Designing a minibinder against CC_1215

A tryptophan on a loop is the landmark of this site on UPF0178 protein CC_1215 from Caulobacter vibrioides. All structures and effects on binding described here are computed, not measured.

Target: MVATLFIDADACPVKDEAYKVAARHGYKTFVVSNSWIRVPATPVIEQIVVDAGPDVADDWIAERCGPGDVVVTNDIPLADRVLKAGGAAVAPNGRVFSHDMIGSALASRSIGEHLRSMGEVTKGPAAFANADRSRFLQALDQLVVKAKRAAPR

Starting binder: SRRKIKRKLKKALKKFEKDVDKIFKDHEKNGTSDKKLFERLGKKMNKLLKLLRKHGVHVPAPNVDVDSAEFKLKDLRKAFKRFEKRVEKVLNQ

A model of the two together, with the target as the first chain:
């Protein structure tokens, strides 16, 4: 199996950073989205267009992910599935998922969703900053190095 | 039947080819922005890809970045022609 980077393209502001890391480490990249989007014209990146739906992209990625693979996503349930399949997952802000973090993140996400449903209007997190891009680049690079050791020979 | 599905998909491909040619001609004639060109092509691409997926046909979509400094309209036209040919080959198998 070729070591693979999967990008959950929904609202991913760091696709260019991910492409750089994948190229540096010889990773094939799948960009998974529910519509045809802008993707660099290179054979090592493949755009996968799936049907719209809450779990369609997640299912596509999780069914193909295993040891040595890395997934870029904000979706905590997807990250959980990736880790259970032996892969690694990182958020666009550079936060690397672990089993412990997923447990805490699932609890926090439920609380946050409840507070939003109670009518507290937040503007959302601040716009994605350049410091986040640098953090993500470093985190993904380190994660890919670690993931390569887990890849089947 | 498989033969009826193949005929339906080939007809959809021919309509796609005609629609795409019209979009490119309109872009050249009216000087619309490359972003608008990408948006219009995307509507047709998404429609065709959805129909192909429904019937188990999986062909990679063209990789295009109209905002790239290296973007050339002729390369986009070639990428669409290659995609159309690849779909046709799959439908003829």

The tryptophan, target W36, lies against binder F38 and M45 in helix 2, V64 in the following loop, and F80 in helix 3. Below, residues belong to the binder unless marked as the target's. Each candidate is made from and compared with the working design, the best so far, which is initially the starting binder. Edits carry forward only where stated.

Problem: What follows from L to A at position 49 with D to P at position 65?

Solution: The modelled interaction gets much weaker. L49 in helix 2 rests on target V49, while loop residue D65 grazes target R38 and V39. The candidate has no reliable placement, so its contacts cannot divide the blame.

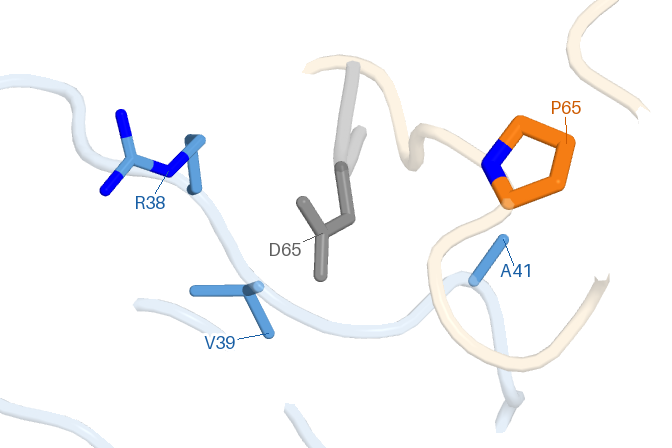
D to P at position 65, overlaid on the earlier pose, with the old side chain gray, the new orange, and target R38, V39 and A41 blue. Each close-up shows one of several predicted models, with close polar atoms joined by dashes; the discussion ignores those that don't recur across predictions.

Problem: How does N to T at position 46 fare?

Solution: It greatly weakens the modelled interaction. From helix 2, N46 touches target S35 and hydrogen-bonds to the backbone of target W36. Threonine's branching may suit the helix less well, but no dependable structure confirms this.

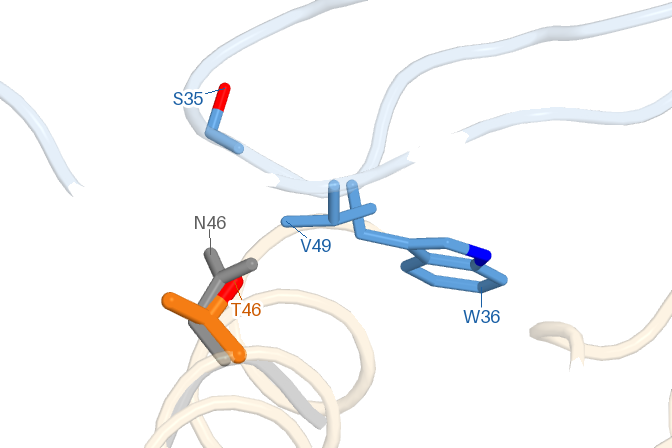
N to T at position 46, overlaid on the earlier pose beside target S35 and W36.

Problem: What does L to A at position 49 do alone?

Solution: The modelled interaction is far weaker, and the pose uncertain. Alanine is probably too short to replace leucine's hydrophobic contact with target V49.

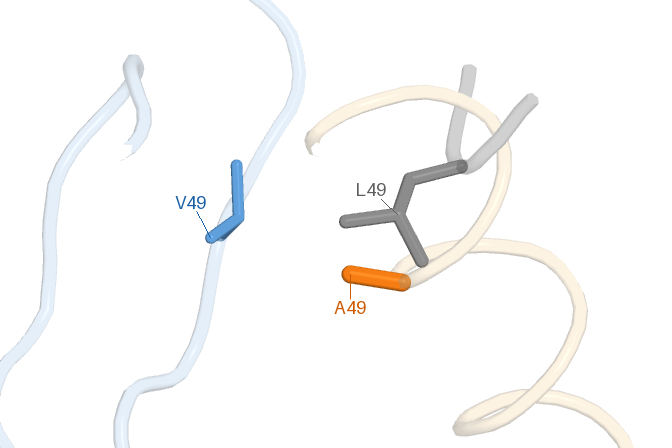
L to A at position 49, with target V49.

Problem: What about G to E at position 42 with F to Y at position 80?

Solution: A much weaker modelled interaction results. G42 in helix 2 skims target W36, and F80 presses against it. Added bulk and polarity may disturb the tryptophan's surroundings, though neither edit is isolated.

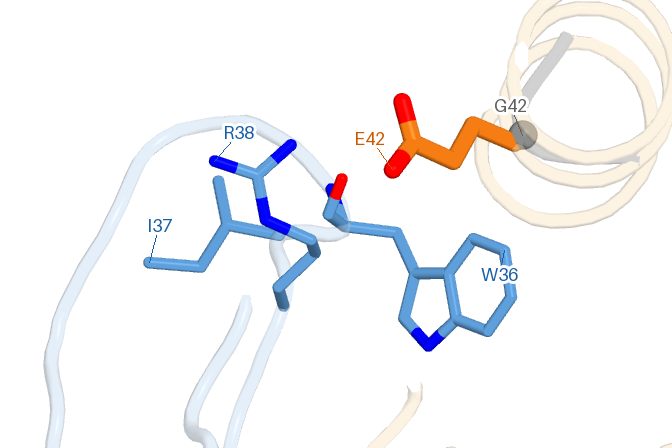
G to E at position 42, overlaid on the earlier pose beside target W36, I37 and R38.

Problem: What comes of V to E at position 66?

Solution: The modelled interaction gets weaker. Loop residue V66 only brushes target R38. Glutamate makes fuller contact but sits near the negative target D16, and D67 loses its salt bridge to target R38. These electrostatic costs plausibly outweigh the added packing.

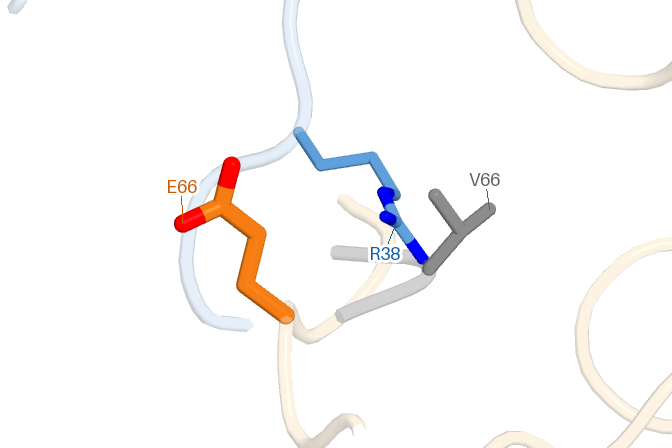
V to E at position 66 beside target R38, with the old binder overlaid on the new pose.

Problem: How do L to F at position 49 and V to T at position 64 perform?

Solution: Together they weaken the modelled interaction sharply, leaving no trustworthy pose. V64 touches target W36 and pairs backbones with target V39. Threonine may be too polar there, or phenylalanine too bulky against target V49.

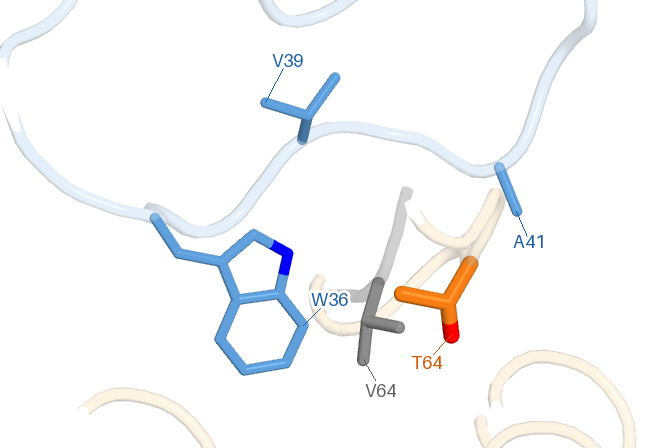
V to T at position 64, overlaid on the earlier pose beside target W36 and V39.

Problem: What happens with N to H at position 46, K to N at position 50 and P to G at position 60?

Solution: The modelled interaction becomes much weaker. K50 in helix 2 and P60 in the loop hardly reach target D51 and E46, respectively. Histidine might disrupt the hydrogen bond made by N46, and glycine might loosen the loop, but the new contacts are unknown.

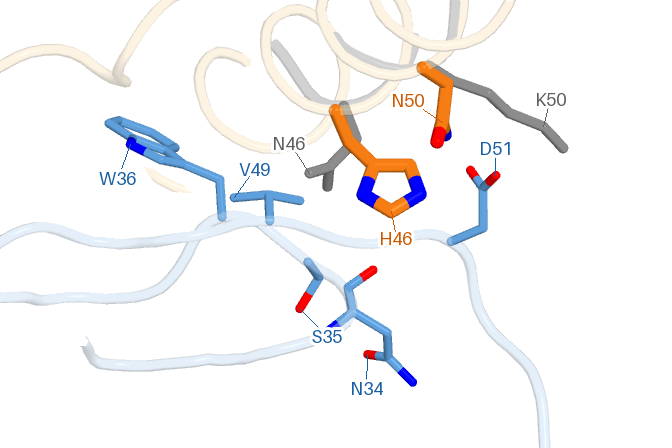
N to H at position 46 and K to N at position 50, overlaid on the earlier pose beside target S35, W36 and D51.

Problem: What is the effect of F to M at position 38?

Solution: The modelled interaction is far weaker, with no settled pose. F38 lies across target W36, I37 and R38, and flexible methionine may be a poor substitute for that flat ring.

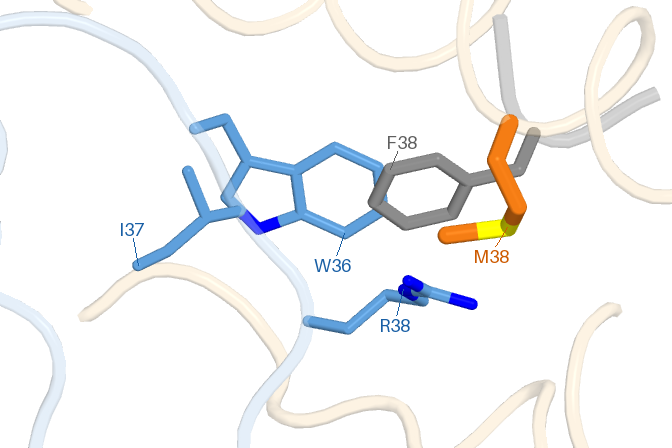
F to M at position 38, with target W36, I37 and R38.

Problem: How about F to V at position 38, L to I at position 41 and P to H at position 62?

Solution: This candidate greatly weakens the modelled interaction. All three original residues meet target W36: F38 by packing, L41 marginally, and loop residue P62 through its backbone. Losing the aromatic ring or proline's rigidity could matter, but no reliable pose separates them.

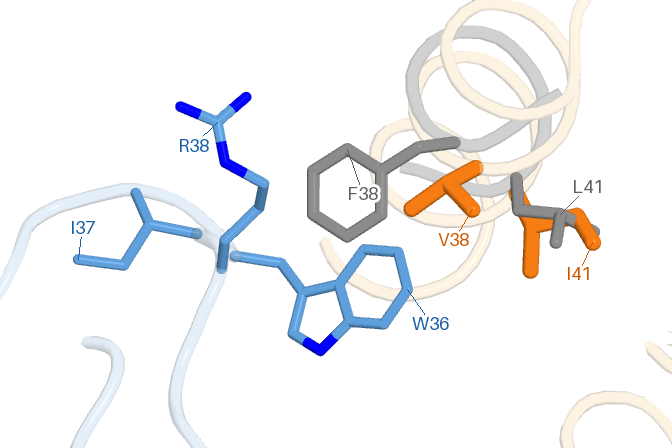
F to V at position 38 and L to I at position 41, overlaid on the earlier pose beside target W36, I37 and R38.

Problem: What does D to Q at position 65 bring?

Solution: It brings a much weaker modelled interaction. The edit removes a negative charge, but the faint contacts of D65 with target R38 and V39 do not explain the loss.

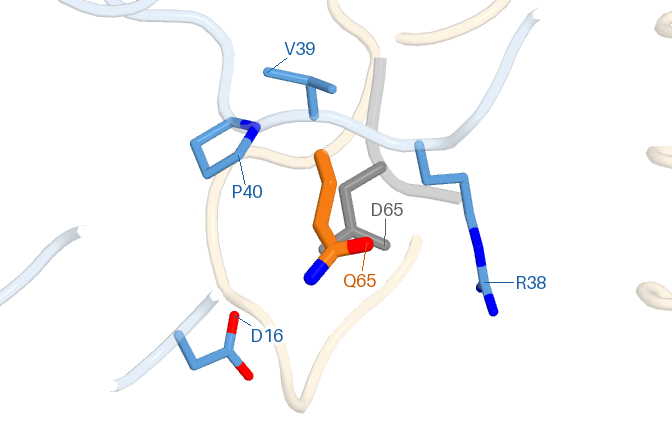
D to Q at position 65, with target D16, R38, V39 and P40.

Problem: What if N to T at position 46, V to A at position 64 and D to P at position 65 come together?

Solution: The modelled interaction gets much weaker. Yet T46 and A64 keep their predecessors' contacts, and the P65 backbone gains a hydrogen bond to target R38. Elsewhere K50 gains contacts, while F38 loses packing against target I37, and R53 against target V49 and D51. These mixed shifts offer no clear explanation.

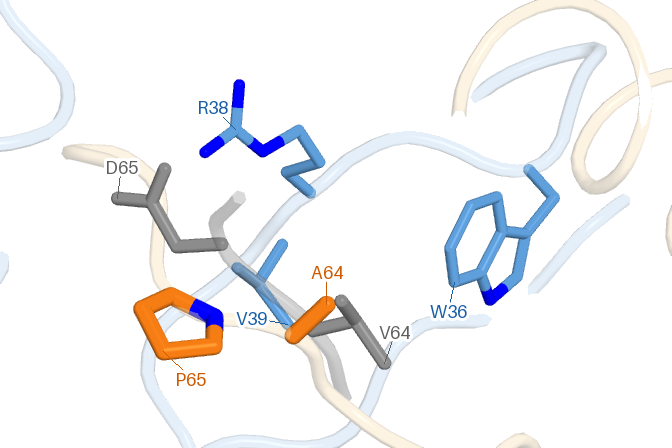
V to A at position 64 and D to P at position 65, with target W36, R38 and V39.

Problem: How do K to R at position 50 and R to S at position 53 fare?

Solution: The modelled interaction gets stronger, and this becomes the working design. Where lysine grazed target D51, R50 lies against it and hydrogen-bonds to target S35 and the backbone of target N34. One helical turn along, S53 gives up arginine's salt bridge with target D51 and contacts with target V49, but bonds to the backbone of target D51. H58 and P60 also gain packing against target I48. Arginine's multiple hydrogen-bond donors may be better placed at 50, though neither edit is tested alone.

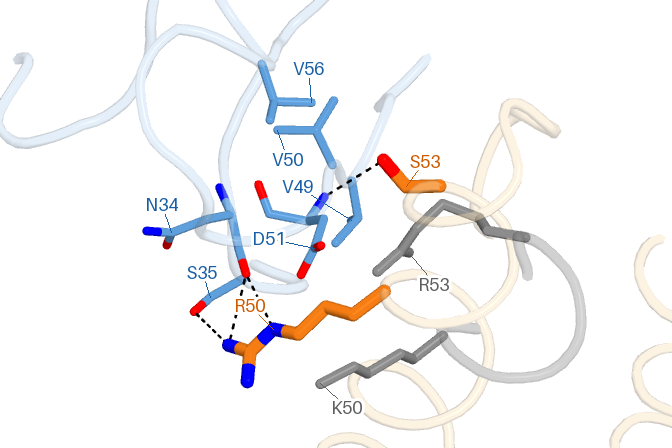
K to R at position 50 and R to S at position 53, with target N34, S35, V50 and D51.

Problem: What follows from V to Y at position 59, A to N at position 61 and N to E at position 63?

Solution: The modelled interaction weakens greatly, and placement becomes uncertain. In the loop, V59 brushes target Q47, A61 pairs backbones with it, and N63 hydrogen-bonds to the backbone of target P40, T42 and I45. Glutamate lacks asparagine's donor group, which is one possible cause.

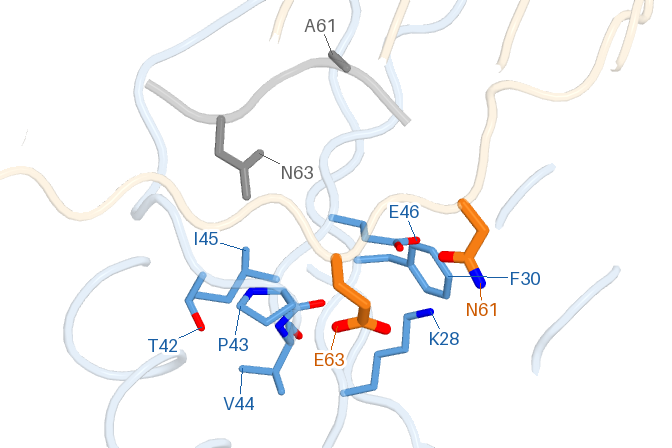
A to N at position 61 and N to E at position 63, overlaid on the earlier pose beside target T42, I45 and E46.

Problem: What does V to E at position 66 do in this working design?

Solution: Here the modelled interaction gets stronger, and the edit is kept. Valine already rests against target R38, and glutamate adds a salt bridge to it. A61 gains packing against target Q47, while F38 loses its contact with target W36. The reversal suggests that this charge's value depends on how the loop sits.

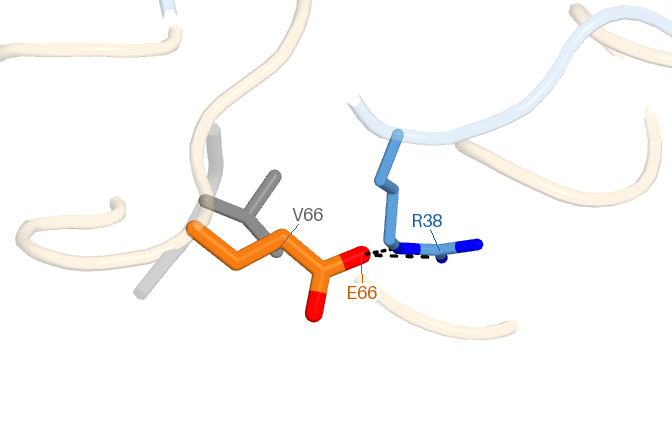
V to E at position 66, with target R38.

Problem: How does N to T at position 46 fare now?

Solution: Once more the modelled interaction is far weaker, without a dependable pose. Asparagine, which bonds to the backbone of target W36, seems preferred in both backgrounds. Threonine makes that bond in an earlier candidate, so bonding ability alone is not the explanation.

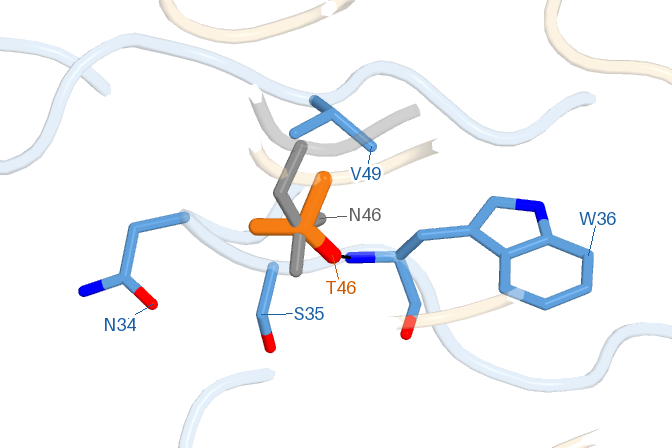
N to T at position 46, with target N34, S35 and W36.

Problem: What comes of K to R at position 54, H to Y at position 58 and E to R at position 66?

Solution: A stronger modelled interaction results, and all three enter the working design. In helix 2, R54 turns a glancing contact with target D51 into packing and a salt bridge. In the loop, Y58 keeps histidine's contact with target W60 but not with target I48. R66 still touches target R38, but its salt bridge is now to target D16. Pairing with both aspartates plausibly helps, although no edit can be credited separately.

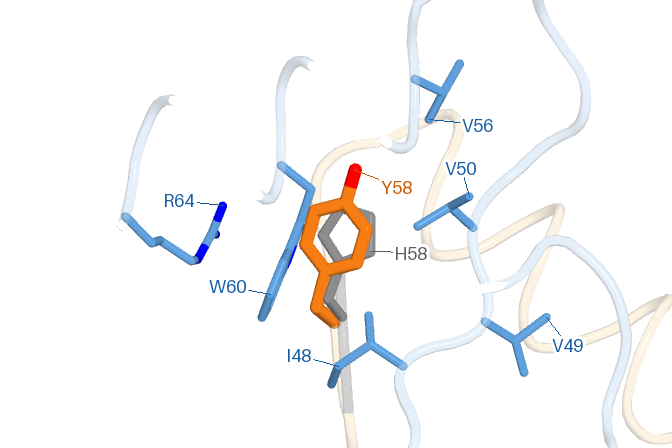
H to Y at position 58, with target I48, V56 and W60.

Problem: What about R to Y at position 54, V to L at position 64 and D to L at position 65?

Solution: The modelled interaction gets weaker. Y54 touches target D51 without the salt bridge, and L64 touches target W36 but loses the backbone bond to target V39. L65 contacts target P40 as aspartate does. The lost polar links may explain the decline.

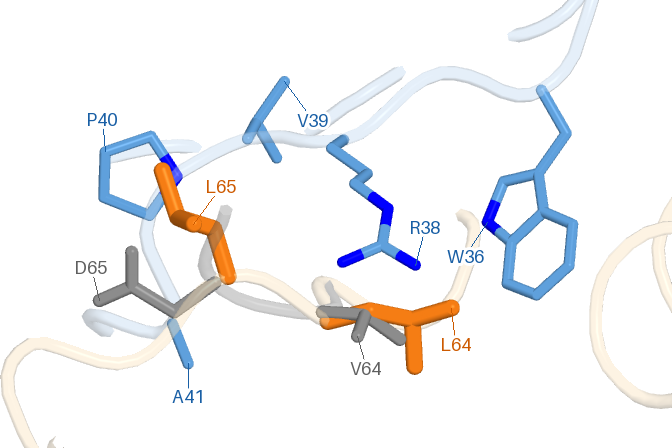
V to L at position 64 and D to L at position 65, with target W36, V39 and P40.

The best design overall carries R50, S53, R54, Y58 and R66. Its modelled interaction is much stronger than the starting binder's, and its interface is predicted with confidence.

Final binder: SRRKIKRKLKKALKKFEKDVDKIFKDHEKNGTSDKKLFERLGKKMNKLLRLLSRHGVYVPAPNVDRDSAEFKLKDLRKAFKRFEKRVEKVLNQ

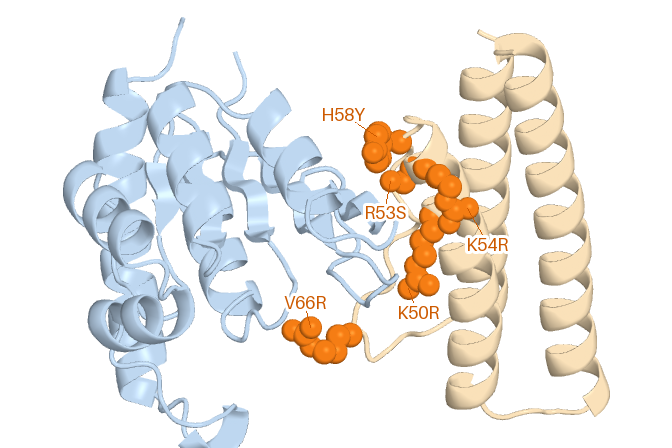
The final complex, with the target pale blue, the binder pale orange and side chains that differ from the start as orange spheres.

The predictions favor hydrophobic side chains around target W36, supplied by M45, V64 and F80, and leucine at 49 against target V49. They favor hydrogen bonds to the target's backbone from asparagines at 46 and 63 and from the main chain at 61 and 64. As groups, they favor R50 with a small polar S53 near target D51, and arginines at 54 and 66 facing target D51 and D16 alongside an aromatic 58 against target W60.

The predictions argue against shortening L49 or placing threonine at 46, and, at least in the starting binder, against methionine at 38 or glutamine at 65. Charge at 66, near both target D16 and R38, is best judged afresh in each design.